A lysine sits in the middle of the site we are looking at, a charged residue that the starting binder surrounds with hydrophobic side chains. It belongs to our target, an ArsC/Spx/MgsR family protein from Bacillus badius.

Here is the target: MKKHVRLYYTRNNPQVRNTRKFFEENSIVYTEQCLLEERLSFDQFLEMLKNSLDGATEIISHRSHTAKKLIEEGVDIENMKLSQLFEIVQQQPKLLASLIIVCEGLTIVGYNEDELRTLLPRNQKEQLFHESLVLAKGLDVQSYDHAAEMAG

And here is the starting design, a 71-residue minibinder: SMSEQEKVELFHSLFRQLRADPGSKSLAQQLLDLIKDSSAKDFLAMVGEKKYGFTSKDLAELFRLVAEALQ

The predicted pose of the binder on its target:
Amino acid sequence: MKKHVRLYYTRNNPQVRNTRKFFEENSIVYTEQCLLEERLSFDQFLEMLKNSLDGATEIISHRSHTAKKLIEEGVDIENMKLSQLFEIVQQQPKLLASLIIVCEGLTIVGYNEDELRTLLPRNQKEQLFHESLVLAKGLDVQSYDHAAEMAG
Amino acid sequence: SMSEQEKVELFHSLFRQLRADPGSKSLAQQLLDLIKDSSAKDFLAMVGEKKYGFTSKDLAELFRLVAEALQ
């Protein structure tokens, strides 16, 4: 089953370029959407939110002009209506973090190599490798641990 | 006004009813309005309720059903 990895961005900054490099070096299939050229749909916005850990605060750019203006106006972004928040995002896409990566079950904000590594088939390959290693070593794992204890 | 838990229960009830009656404009509109009128915090509670096991595929199905009913 193919994972659909989407790279959303508002600025082609070093974080975005590093993320592309990471995906390409690791053969991760992805699509891009520049939010200045093609605005989010409501379903894309909700998918992005659904998989965030801390909600709307996680996906916004706190230093953006738009975010600062909302704070000055006393707006509580987490408790405003989603239709209202989405309308602001449509008008001012730079309210969102400059780089957001969305895939099945996960939203990653900014360049975070630890989170990006969870997209690798490595978790599945590491599981298979670990299982193969345990099988190849058989009972040697216990023997090896015993030898290490005596050496320590 | 509705509590967070009441919104969670209503969300899943409306989704279940819409799946059973695809094409219902009333159910689709009610579900969409609930989402649009909810906060980000309430939405995360709705989709994160472990009792229902709501997945990204369910979210995609929800929007497909809503779009088809309201087109």

That lysine is the target's Lys50, on a helix with Phe42, Leu46 and Leu49. Nearby, the target's stretch from Glu78 to Ser83 makes backbone hydrogen bonds with the binder. Every structure and every change in binding here is computed, with nothing measured at the bench.

We begin with K36R, and the bottom line is improved predicted binding. In the binder's second helix, Lys36 rests against the target's Phe42 and Ser83 and hydrogen-bonds to Ser83 through its backbone. Arginine keeps all that and adds a backbone hydrogen bond to the target's Leu82, perhaps because its longer side chain seats this segment better. We carry K36R forward in the running best.

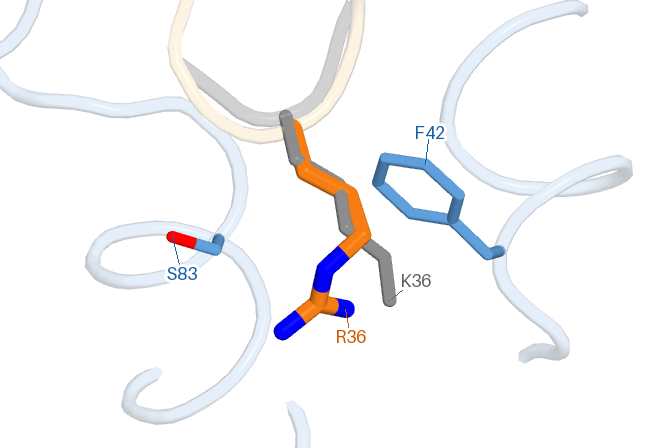
Here is K36R, with the old side chain in gray, the new one in orange, and the target's Phe42 and Ser83 in blue. Dashes in these pictures mark polar contacts in a single prediction; the text follows the consensus of the predictions, so the two can differ.

Upon K41R, the complex is predicted to form far less readily. Lys41, in the binder's third helix, makes a backbone hydrogen bond with the target's Glu78. Arginine only grazes Glu78 and Asn79, and the binder's Ser56 loses its hydrogen bond to the target's Asn51. Keeping the charge is apparently not enough.

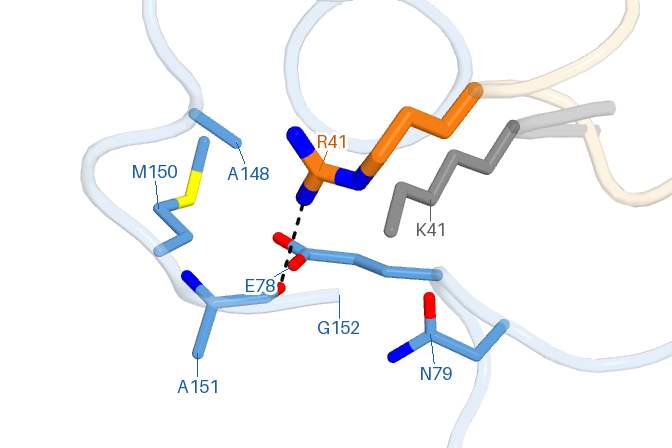
K41R is shown with target residues including Glu78 and Asn79.

V47D, applied to the running best, yields a much looser binder in the prediction. Valine, also in the third helix, leans on the target's Lys50. You might expect aspartate to form a salt bridge there, but the binder docks differently, with Asp47 against the target's Lys81 and hydrogen-bonded to Ser83. I infer that the original contact relies on the lysine's hydrocarbon stem.

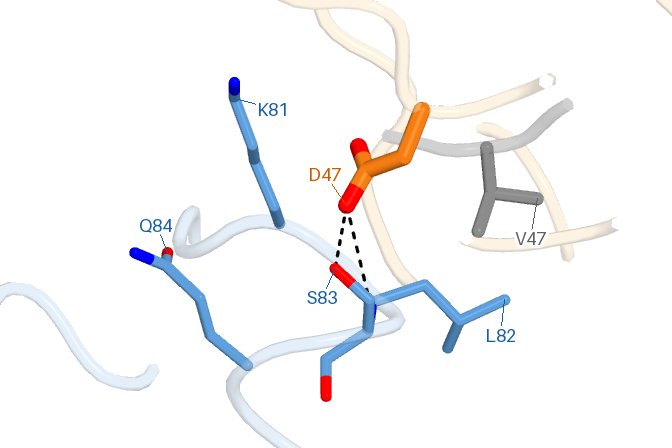
V47D is shown with the target's Lys81, Leu82, Ser83 and Gln84, the old binder laid onto the new pose.

Our note on D37M reads: predicted to be a much worse binder. Asp37, in the second helix, only brushes the target's Lys81, and methionine finds no lasting partner. The binder shifts, separating its Arg36 side chain from the target's Ser83 and its Phe63 from the target's Phe42.

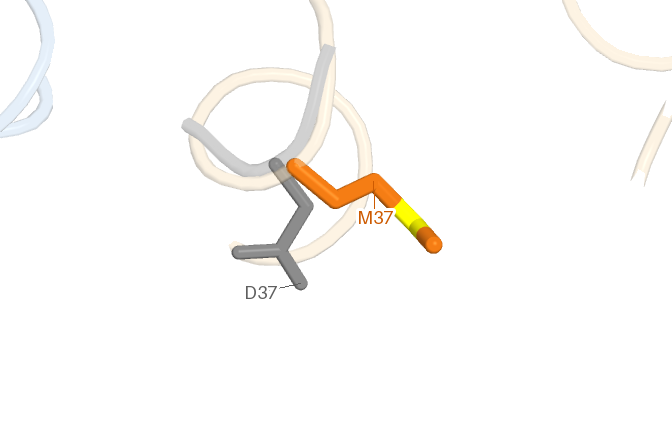
D37M is shown with the old binder laid onto the new pose and no target residue close enough to draw.

The D37T mutant is expected to bind far less avidly than the running best. Threonine skims the target's Lys81 just as aspartate does, so the contacts don't explain the drop. Both replacements remove a negative charge, though, which suggests that attraction to Lys81 may matter.

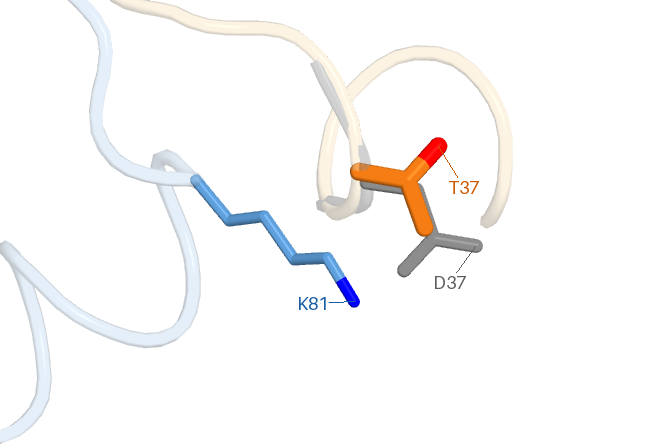
D37T appears beside the target's Lys81.

Swapping in K41G is predicted to leave the binder much weaker. Glycine loses the backbone hydrogen bond to the target's Glu78, and so does its binder neighbor Ala40. Since arginine and glycine both break the bond at position 41, the lysine side chain may help position the backbone.

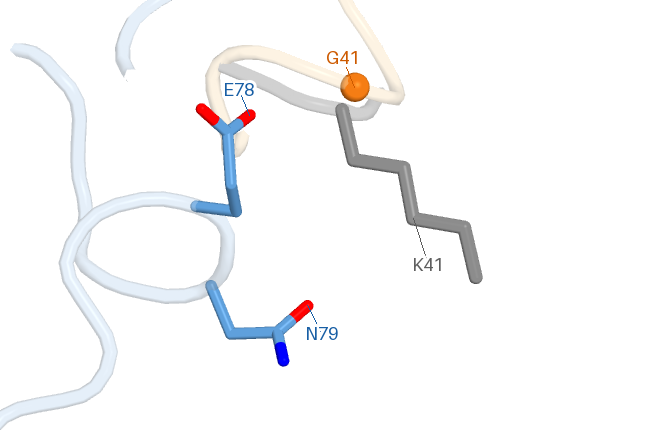
K41G appears with the target's Glu78 and Asn79.

The bottom line on R36Q is poorer predicted binding. Glutamine still lies against the target's Phe42 and keeps the hydrogen bonds to Ser83, but gives up the packing against Ser83 and the backbone bond to Leu82. A new hydrogen bond from the binder's Ser39 to the target's Glu78 backbone seems not to compensate.

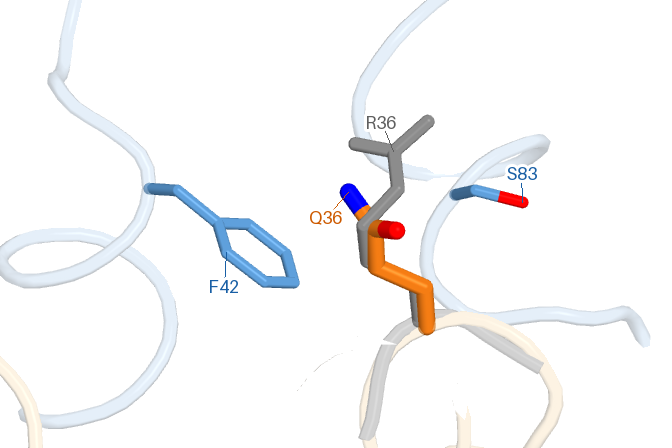
R36Q is drawn with the target's Phe42 and Ser83.

With R36D, the modelled complex forms far less readily. Aspartate holds on to the target's Ser83 but loses Phe42 and Leu82. Elsewhere, the binder's Ile35, Ser56 and Leu59 lose contacts with the target's Leu46, Asn51 and Lys50, respectively. A short, charged side chain probably cannot cover an aromatic ring the way arginine can.

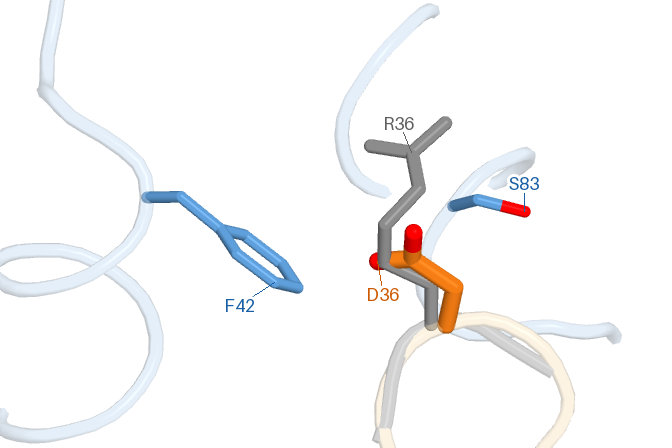
R36D is drawn with the target's Phe42 and Ser83.

Applying S39Y yields what is computed to be a far looser binder. Ser39 sits in the loop between the binder's second and third helices, against the target's Asn79. With tyrosine, no reliable docking emerges, so we have no new contacts to read. The ring may simply be too large for this turn.

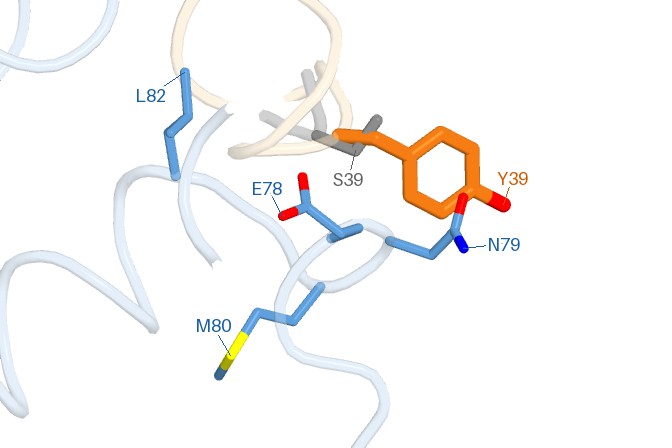
The S39Y variant is laid onto the earlier design's pose, with the target's Glu78, Asn79, Met80 and Leu82.

L59V goes down as a much worse binder in the prediction. From the binder's fourth helix, leucine spans the target's Leu46, Glu47 and Lys50. Valine reaches only Lys50, although the binder's Ser39 gains a hydrogen bond to the target's Glu78 backbone. This position seems to need length as well as hydrophobicity.

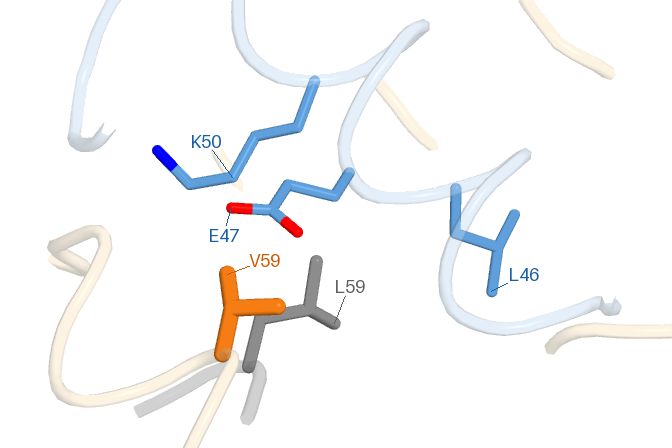
L59V is shown with the target's Leu46, Glu47 and Lys50.

The F43I mutant should, by prediction, bind far less avidly than the running best. Phe43, in the binder's third helix, nestles among the target's Leu46, Leu49, Lys50 and Leu82, bridging both parts of the site. The isoleucine variant cannot be placed with any certainty. Plausibly, a smaller, branched side chain leaves this hydrophobic hollow underfilled.

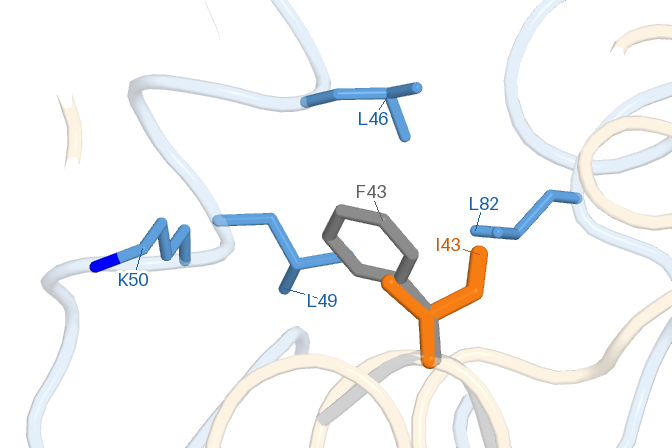
The F43I variant is laid onto the earlier design's pose, with the target's Leu46, Leu49, Lys50 and Leu82.

Putting in S38A is expected to leave a weaker binder. This loop position makes a backbone hydrogen bond with the target's Leu82 whether it is serine or alanine, so the contacts offer no explanation. The hydroxyl might help shape the binder's own loop, but that is a guess.

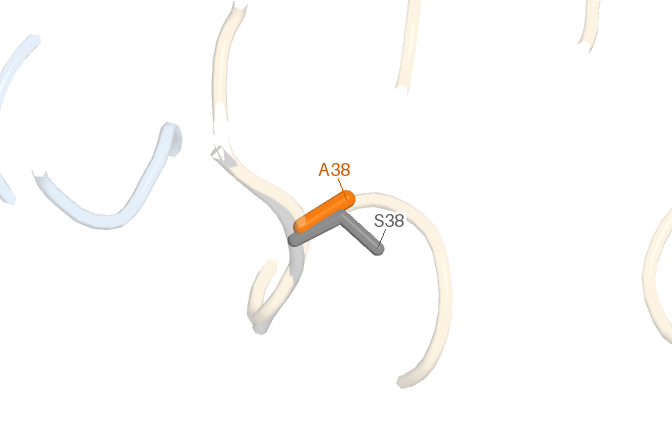
S38A is shown with no target residue near enough to draw.

For A40S, the bottom line is much poorer predicted binding. Ala40, at the start of the binder's third helix, tucks against the target's Leu49 and Glu78 and shares a backbone hydrogen bond with Glu78. Serine leaves the complex without a trustworthy arrangement. A hydroxyl may be costly to bury in this snug, partly hydrophobic spot.

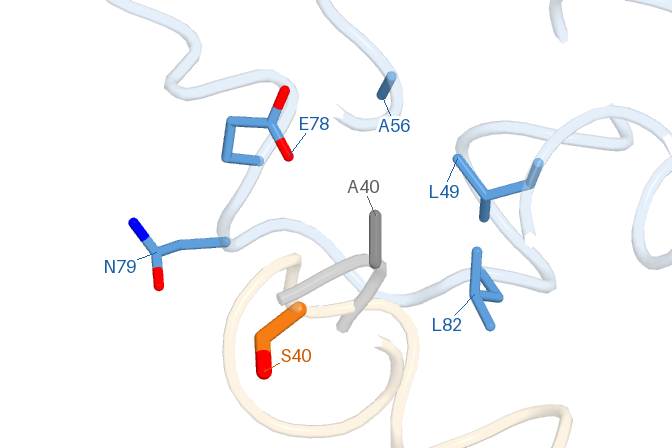
The A40S variant is laid onto the earlier design's pose, with target residues including Leu49, Glu78 and Leu82.

Upon S56L, the complex is computed to form less readily. Ser56, in the binder's fourth helix, touches the target's Glu104 and hydrogen-bonds to Asn51 and the Gly105 backbone. Leucine keeps Glu104 but trades those bonds for packing against the target's Glu47 and Lys50. Meanwhile, the binder's Phe43 comes away from Leu49 and Lys50, and its Phe54 exchanges packing against Lys50 for a backbone hydrogen bond. The added bulk seems to unsettle its neighbors.

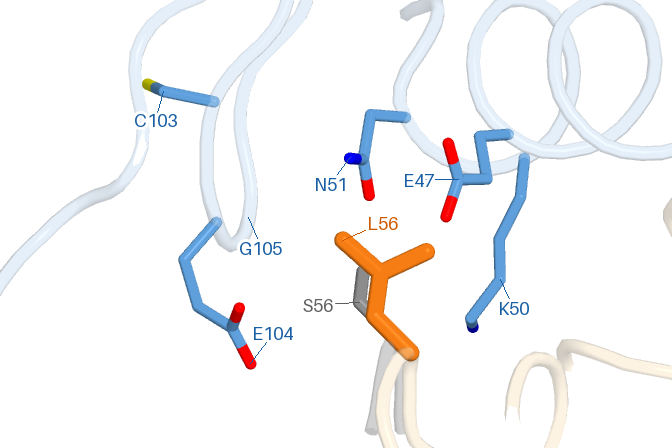
S56L appears with target residues including Glu47, Lys50, Asn51, Glu104 and Gly105.

T55Q, applied to this binder, yields tighter predicted binding. The position lies in the loop just before the fourth helix, and threonine and glutamine alike make only glancing contact with the target's Lys50, so the contacts don't account for the gain. T55Q joins K36R in the running best.

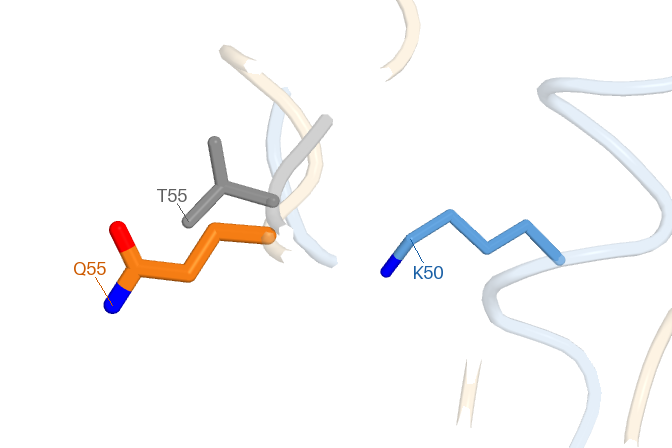
T55Q appears beside the target's Lys50.

We can mark F43L as a worse binder, by prediction. Leucine keeps the target's Leu49 and Leu82 but lets go of Leu46 and Lys50. The binder's Leu44 also loses the target's Leu49, while its Ser56 gains a hydrogen bond to Lys50. Together with the isoleucine trial, this suggests that the breadth of the phenyl ring matters.

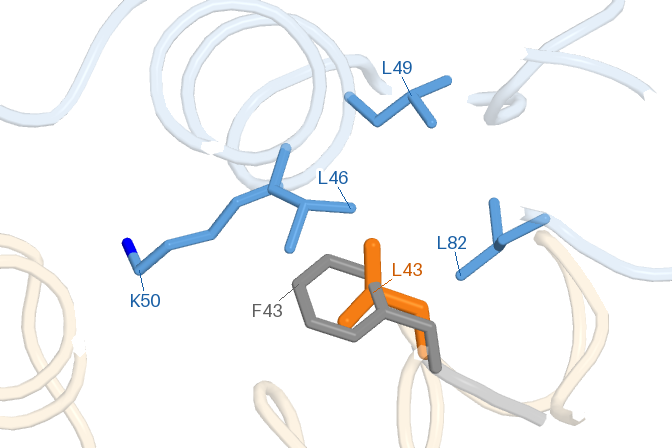
F43L is drawn with the target's Leu46, Leu49, Lys50 and Leu82.

The I35V mutant is expected to bind about as well as the running best. From the second helix, either side chain meets the target's Phe42 and Leu46, so isoleucine's extra carbon looks dispensable. The mutation is not carried forward.

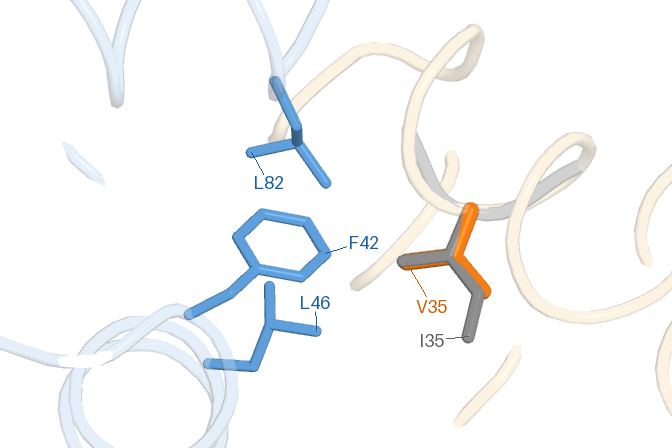
I35V is shown with the target's Phe42, Leu46 and Leu82, the old binder laid onto the new pose.

The best design overall, then, carries K36R and T55Q. It is predicted to bind far better than the start, and its interface is modelled with confidence.

Here is its sequence: SMSEQEKVELFHSLFRQLRADPGSKSLAQQLLDLIRDSSAKDFLAMVGEKKYGFQSKDLAELFRLVAEALQ

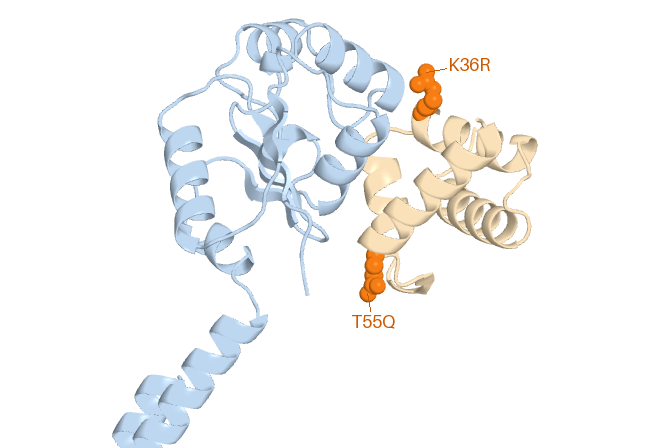
In the whole final complex, the target is pale blue, the binder pale orange, and the side chains changed by K36R and T55Q are orange spheres.

So what does this target want? The predictions favor a hydrophobic cover over its Phe42, Leu46, Leu49 and the stem of Lys50. On the binder, that means an aromatic ring at 43, leucine's reach at 59 and a nonpolar residue at 47, supported by Leu32, Leu44, Phe54 and Phe63, which these trials leave untested. Position 35 accepts isoleucine or valine.

Along the target's Glu78 to Ser83, the predictions favor backbone hydrogen bonds from binder residues 36 to 41, and the side chains there matter too. Arginine does best of those tried at 36, although its added bond to the target's Leu82 is absent from the final model and may not be the reason. Asp37, Ser38, Ser39, Ala40 and Lys41 each outperform the replacements tried. Further along, the predictions prefer a small hydrogen-bonding serine at 56 and, for reasons the contacts leave open, glutamine at 55.

What they disfavor is shrinking the binder's side chains at 43 or 59, putting aspartate at 36 or 47, removing it from 37, adding bulk at 39 or 56, or making 40 polar. And as position 41 shows, even a conservative mutation at a residue that binds through its backbone can cost a great deal of predicted affinity.